# Nanobody variants against a Hyphomicrobiales cupin domain-containing protein

Target, a cupin domain-containing protein from Hyphomicrobiales: MPRPLLIDPKDCADEKWSDPNRGSYRYRQMLSSSVTDSDSFAAGIMAFSAGDQWAVHRHPEAEIYFGLEGEADVEVDGRLYRLKPETLLFIPGGSFHGVPPTPGRFRFFYAFATDRLENISYTFRDEA

Starting nanobody (numbered sequentially, without an antibody scheme): EVQLVESGGGLVQAGGSLRLSCVASGILVEEVVLAWYRQPPGNERDWVATIFGEKIHYADSVKGRFTVSRDNAKNTLYLQMNSLEPEDTATYYCWDFGGNIWGQGTLVTVSS

In silico complex, binder last:
């Protein structure tokens, strides 16, 4: 049975996506059954420097992004949405989404409706 | 099928100018996110600039020297490079973000 957790991102590992041609950002897994005793959410922070990107992909799980720092466009199903601090973008399960090269530093909180990030099956648009 | 074809590379003296072209097919340059990247010899690809609609963003290393433009009628993206430095020597690539499609690249060599 999961217990309450207070998680500081500076105590989380600083990670990179395995294929830099698909994603050049860094992220910190804060909540995921692979790193915490969780059974409902996978969540963390993604961080982009100027020119970092996240290739267009989809997965069955719905996702949210909540802006923390900086501004950048996020593509969802071919349309760009401007994510700013304190704005929330809901990405329906199965929607193609990605982050074009950002103009500067850009950070957001992400959360998936699943208990473990590593179980998410990513499909990249260039594979379809 | 999406294709991107870069051209306009060559040898140029430091301080000189060069204009690169990226001719697109299978997409409309005004409807998608496109970017210029460059790969210096023996190094990773570096982001240069991104364009979507009227928004253009540049890497700090090229701001004020490089200008991105496009000609929608010719379905072509341009990179105007001024005040070139030896550090600008690289293979320059055009990239379609949505399709993750790269062109073949065009080599720019800036001599001292």
């Amino acid at each position: 049975m999961p217990r309450p957790l207070l998680i500081d991102p500076k105590d989380c590992a600083d990670e990179k996506w395995s294929d830099p041609n698909r994603g050049s950002y860094r992220y910190r897994q804060m909540l995921s059954s692979s790193v915490t005793d969780s059974d409902s959410f996978a969540a963390g922070i993604m961080a982009f420097s100027a020119g970092d990107q996240w290739a267009v992909h989809r997965h069955p799980e719905a996702e949210i992004y909540f802006g923390l720092e900086g501004e950048a466009d996020v593509e969802v199903d071919g349309r760009l949405y401007r994510l700013k601090p304190e704005t929330l973008l809901f990405i329906p399960g199965g929607s193609f989404h990605g982050v074009p090269p950002t103009p500067g530093r850009f950070r957001f909180f992400y959360a998936f409706a699943t208990d473990r990030l590593e179980n998410i099956s990513y499909t990249f648009r260039d594979e379809a | 099928e999406v294709q991107l074809v870069e051209s306009g590379g060559g040898l140029v003296q430091a301080g000189g100018s060069l204009r690169l072209s990226c001719v697109a097919s299978g997409i409309l340059v005004e409807e998608v996110v496109l970017a210029w990247y460059r790969q210096p010899p023996g190094n990773e690809r570096d982001w240069v600039a991104t364009i979507f609609g009227e928004k253009i963003h540049y890497a700090d290393s090229v701001k004020g020297r490089f200008t991105v433009s496009r000609d929608n009628a010719k379905n072509t993206l341009y990179l105007q490079m001024n005040s070139l430095e030896p550090e600008d020597t690289a293979t320059y690539y055009c990239w379609d973000f949505g399709g993750n499609i790269w062109g073949q690249g065009t080599l720019v060599t800036v001599s001292s």

All structures and outcomes here were computed, not measured, with each effect taken from a comparison of predicted interfaces.

Variant 1. F to K at position 97 was predicted to be strongly unfavorable for binding. In the starting design, this CDR3 phenylalanine lay against target residues V56, E75, G98, V99 and P100. With lysine, the complex could not be modelled reliably. The patch is mostly nonpolar, so a flexible, charged chain was probably a poor substitute for the ring, even with the target's acidic E75 nearby.

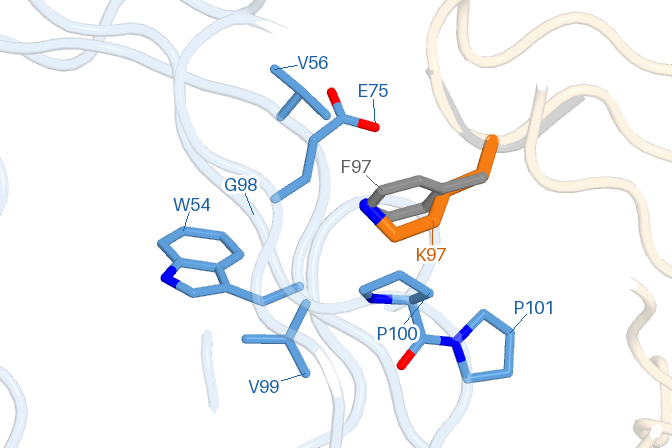
F to K at position 97, laid onto the earlier design's pose, with the old side chain in gray, the new one in orange and target residues, including V56, E75 and P100, in blue. In every panel, a dashed line is a polar contact in that particular model; some don't hold up in repeat predictions, and the text doesn't count them.

Variant 2. V to M at position 33 reduced predicted target engagement relative to the current lead, still the starting design. Both side chains at this CDR1 position rested on the target's loop residue P100, so the contacts did not explain the decline. A long, flexible methionine may have fitted there less neatly than a compact, branched valine.

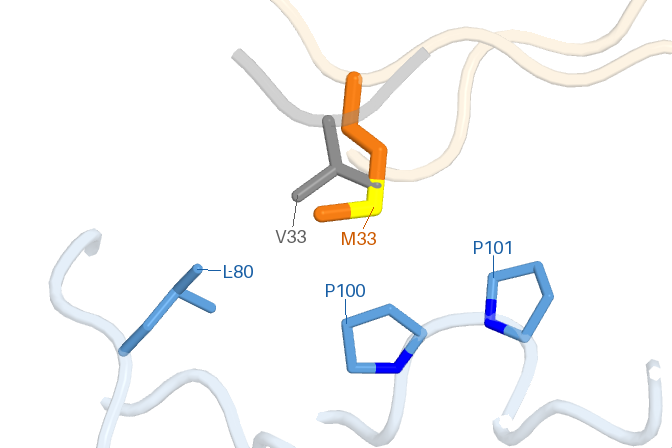
V to M at position 33, with target L80, P100 and P101.

Variant 3. Our calculations indicated that G to M at position 98 strongly disfavored complex formation. The binder's glycine, in CDR3, had only grazed target V56 and R125, and the methionine variant had no dependable binding geometry. A long side chain may have been hard to accommodate right beside the binder's F97.

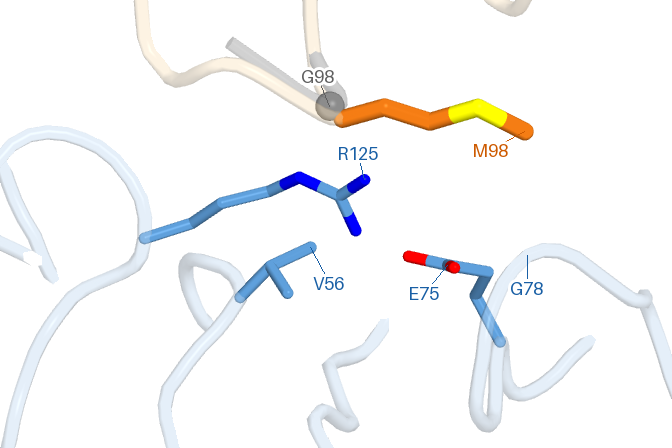
G to M at position 98, with target V56, E75 and R125.

Variant 4. F to T at position 97 was likely, relative to the current lead, to be highly detrimental to binding. The ring's contacts with the target patch around V56 and P100 gave way to an uncertain placement of the nanobody. Threonine is small and partly polar, and presumably could not cover the same surface.

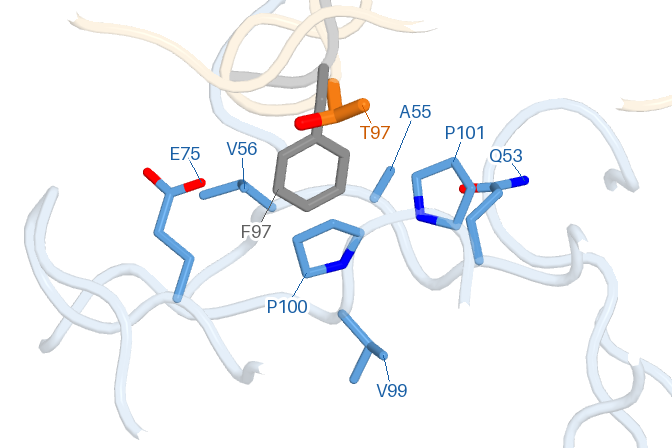
F to T at position 97, with target V56, E75, V99 and P100.

Variant 5. G to N at position 98 was predicted to be about neutral for binding. Where glycine had brushed target V56 and R125, asparagine formed a hydrogen bond to target E75. The position could therefore take a short polar side chain, although the new bond may only have repaid the cost of shedding water or losing glycine's backbone freedom. The current lead kept its glycine.

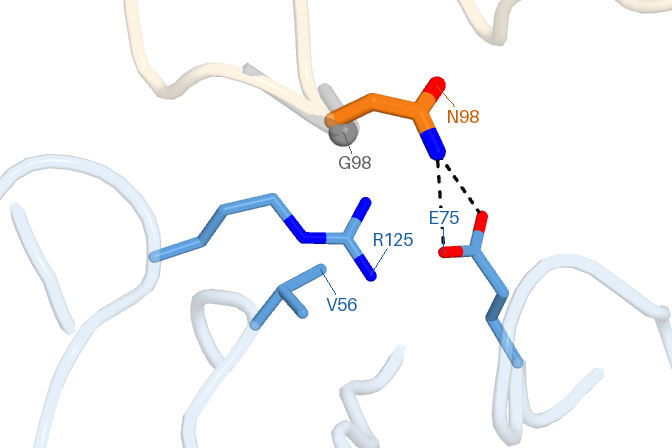
G to N at position 98, with target V56, E75 and R125.

Variant 6. F to H at position 97 sharply reduced predicted target engagement. No trustworthy model of the complex emerged to show what became of the phenylalanine's contacts. Histidine is also a flat ring, but smaller and more polar, which suggested that this part of the target called for size and hydrophobicity as well as shape.

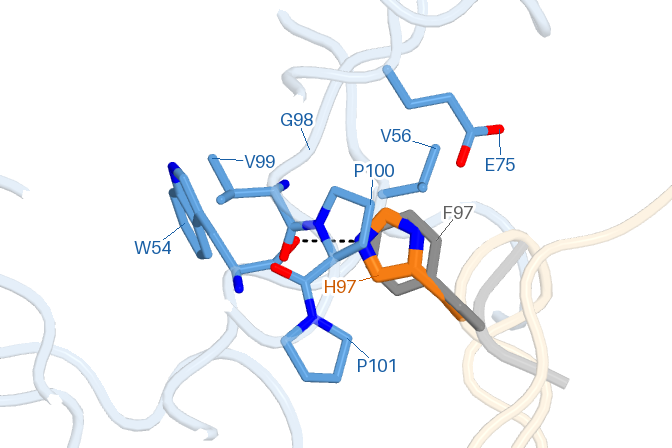
F to H at position 97, with target V56, E75, V99 and P100.

Variant 7. Our calculations indicated that G to I at position 99 was roughly neutral toward complex formation. The CDR3 glycine had made only marginal contact with target D126, and isoleucine just reached target R125 and D126. An aliphatic group apparently found room but little to grip beside these charged helical residues, and it was not kept.

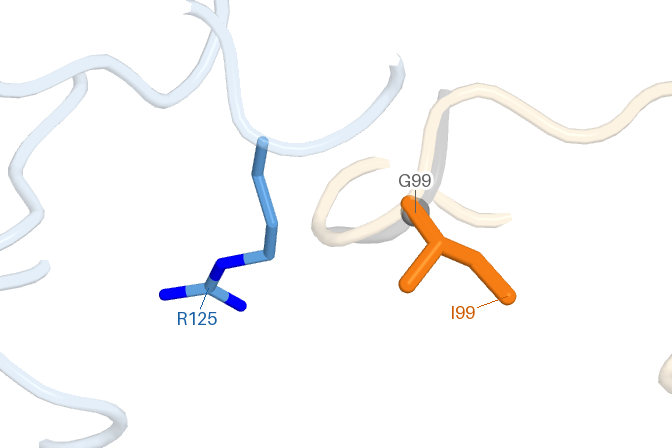
G to I at position 99, with target R125.

Variant 8. V to L at position 33 was likely to be neutral for binding relative to the current lead. Leucine sat against target P100 as valine had. Its extra carbon seemed to be tolerated without adding a useful contact, and the starting design remained the current lead.

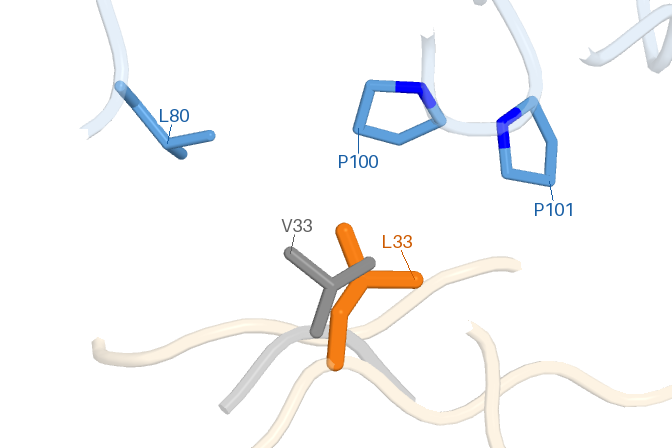
V to L at position 33, with target L80, P100 and P101.

Variant 9. V to I at position 33 was predicted to be favorable for binding. The contact partner was again target P100, so the reason could only be inferred. Isoleucine keeps valine's branch next to the backbone while adding a carbon, and may have filled the space by the proline more snugly than leucine or methionine. This variant became the current lead.

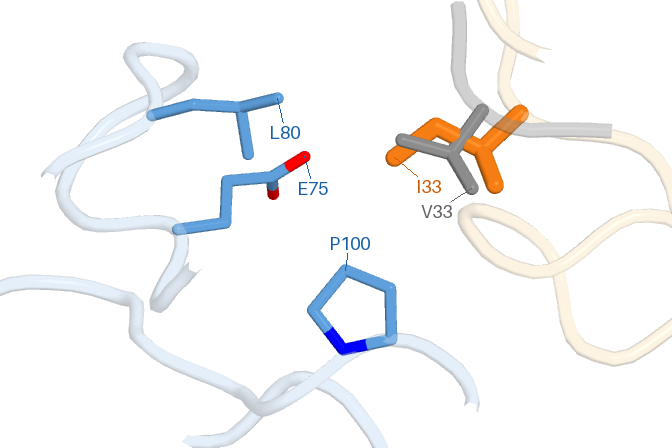
V to I at position 33, with target E75, L80 and P100.

Variant 10. I to F at position 33 greatly reduced predicted target engagement relative to the new lead. Phenylalanine kept the contact with target P100 and extended to P101, which the binder's F97 now also touched. However, the binder's framework residue W47 lost its contact with target P101, and its CDR2 residue K55 lost a salt bridge to target D73. The ring was probably too bulky and shifted the interface around it.

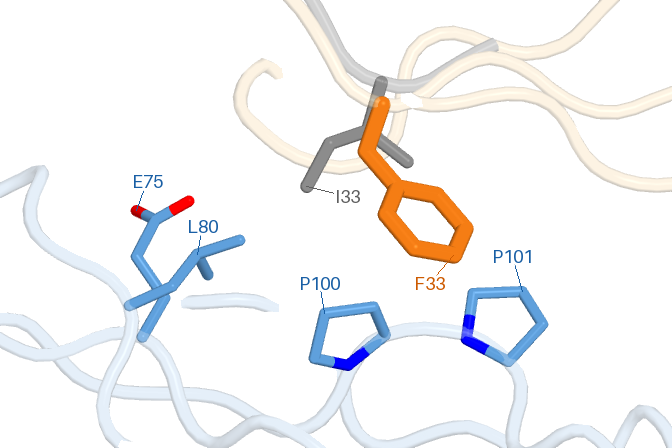
I to F at position 33, with target E75, L80, P100 and P101.

Variant 11. Our calculations indicated that N to Y at position 100 disfavored complex formation. In the current lead, this CDR3 asparagine hydrogen-bonded to the backbone of target N21, and both touched and hydrogen-bonded to target D126. Tyrosine kept the N21 bond and spread across target N21, R22, A55 and D126, but the hydrogen bond to D126 was gone. The broader contact apparently did not make up for a well-placed polar interaction.

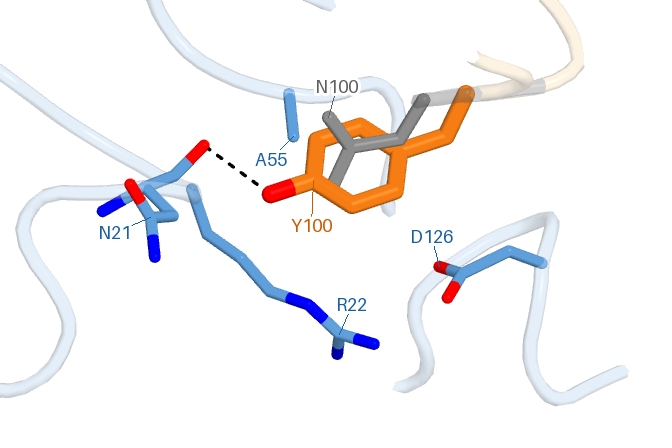
N to Y at position 100, with target N21, R22, A55 and D126.

Variant 12. H to D at position 57 was likely, relative to the current lead, to be beneficial for binding. Histidine and aspartate at this CDR2 position both lay against the target's loop residue P103, and no new salt bridge or hydrogen bond accounted for the gain. The smaller size or the negative charge may have helped. The mutation joined I33 in the current lead.

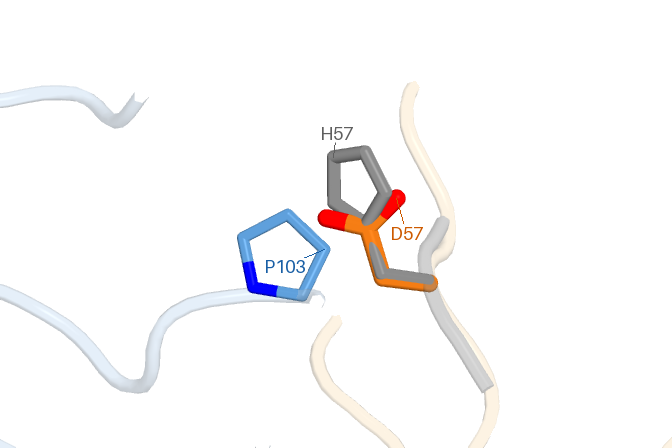
H to D at position 57, with target P103.

Variant 13. F to L at position 52 together with F to N at position 97 was predicted to be strongly unfavorable for binding. The binder's F52, in CDR2, had leaned on target L80, while F97 had covered the patch around target V56 and P100. The double mutant could not be placed on the target with confidence. The earlier replacements of F97 made asparagine a plausible cause, but the effect of leucine could not be separated out.

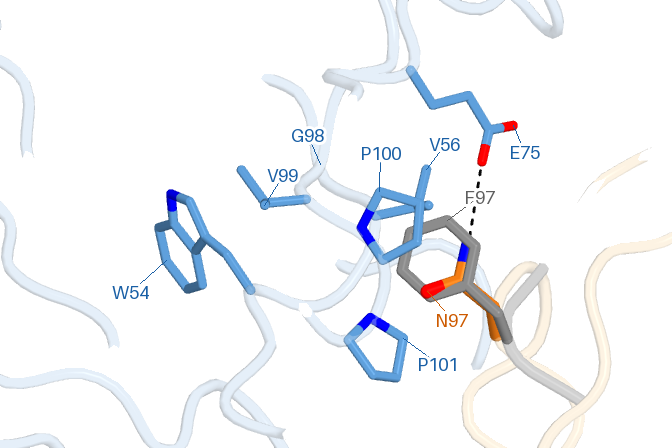
F to N at position 97, with target V56, E75, V99 and P100.

Variant 14. I to V at position 33, a return to the starting residue, reduced predicted target engagement. In the current lead, isoleucine nestled against both L80 and P100 of the target, whereas valine only skimmed target E75, L80 and P100. The binder's N100 also lost its hydrogen bond to the target's N21 backbone. This supported the idea that the extra carbon filled a small gap, and isoleucine stayed.

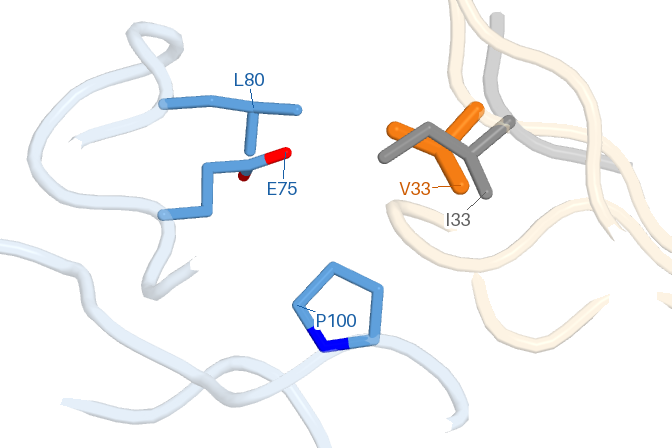
I to V at position 33, with target E75, L80 and P100.

Variant 15. Our calculations indicated that T to N at position 50 combined with F to M at position 97 strongly disfavored complex formation. The CDR2 threonine had only lightly touched target P101, in contrast to the broad contact made by F97, and the modelled complex became unreliable once both were replaced. Methionine is hydrophobic but lacks a rigid, flat face, which may have mattered, although neither mutation was tested alone.

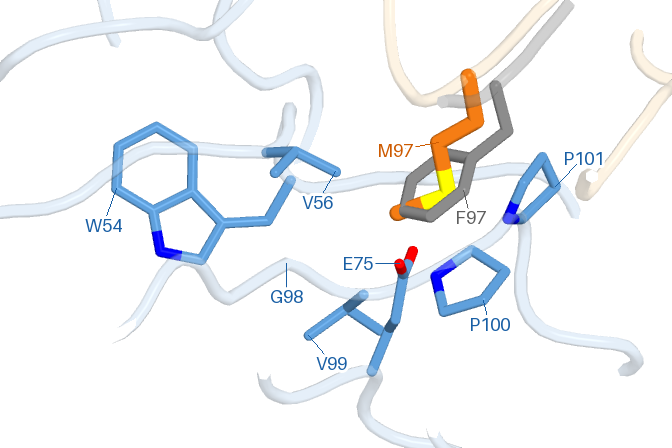
F to M at position 97, with target V56, E75, V99 and P100.

Variant 16. F to Y at position 52 together with G to Y at position 99 was likely, relative to the current lead, to be beneficial for binding. The binder's Y52 preserved the aromatic contact with target L80. Its Y99 lay against target R125, where glycine had merely grazed D126. An aromatic ring can pair well with arginine's flat, charged group, which might explain why isoleucine had offered nothing here, but the gain could not be assigned to either tyrosine alone. Both were carried forward.

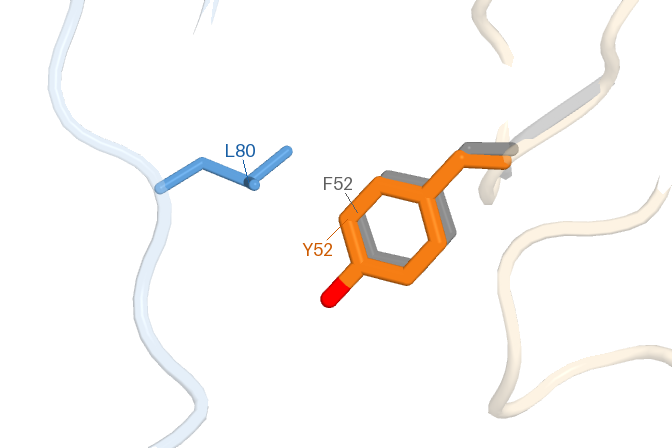
F to Y at position 52, with target L80.

Variant 16 was the best design overall, carrying I33, Y52, D57 and Y99. Its interface was modelled with confidence, and it was predicted to bind far better than the starting nanobody.

Final sequence: EVQLVESGGGLVQAGGSLRLSCVASGILVEEVILAWYRQPPGNERDWVATIYGEKIDYADSVKGRFTVSRDNAKNTLYLQMNSLEPEDTATYYCWDFGYNIWGQGTLVTVSS

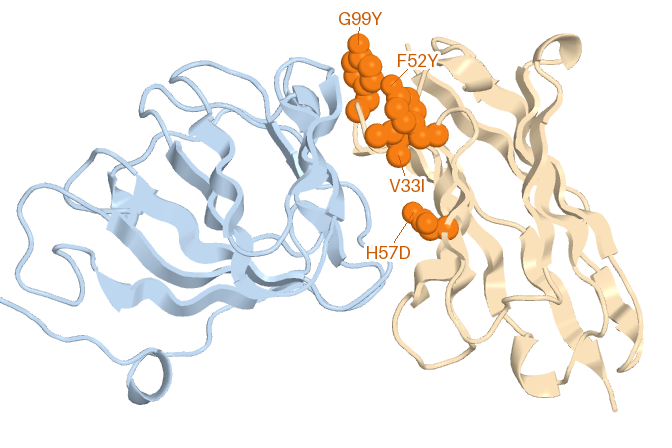
The whole final complex, with the target in pale blue, the binder in pale orange and the side chains that differ from the start as orange spheres.

For this target, the predictions favored a nonpolar core built around the target's P100 and P101. Binder F97 covered target V56, E75 and G98 to P100, and binder I33 met target L80 and P100, where a medium-sized branched side chain did best. Three unmutated binder residues also contributed: W47 against target A50, G51, P101 and P103, W95 against target Q53 and P101, and Y37 through a hydrogen bond to the target's G51 backbone.

Around that core, the predictions favored aspartate at binder position 57 beside target P103, and tyrosines at 52 and 99, supported only as a pair, against target L80 and R125. The best design also kept polar contacts from binder N100 to target N21 and D126, and from binder K55 to target D73, despite the like charge of target R82 nearby. The changes to avoid in the binder were methionine or phenylalanine at 33, methionine at 98, tyrosine at 100 and, above all, the loss of F97, since every variant lacking it was predicted to bind far worse.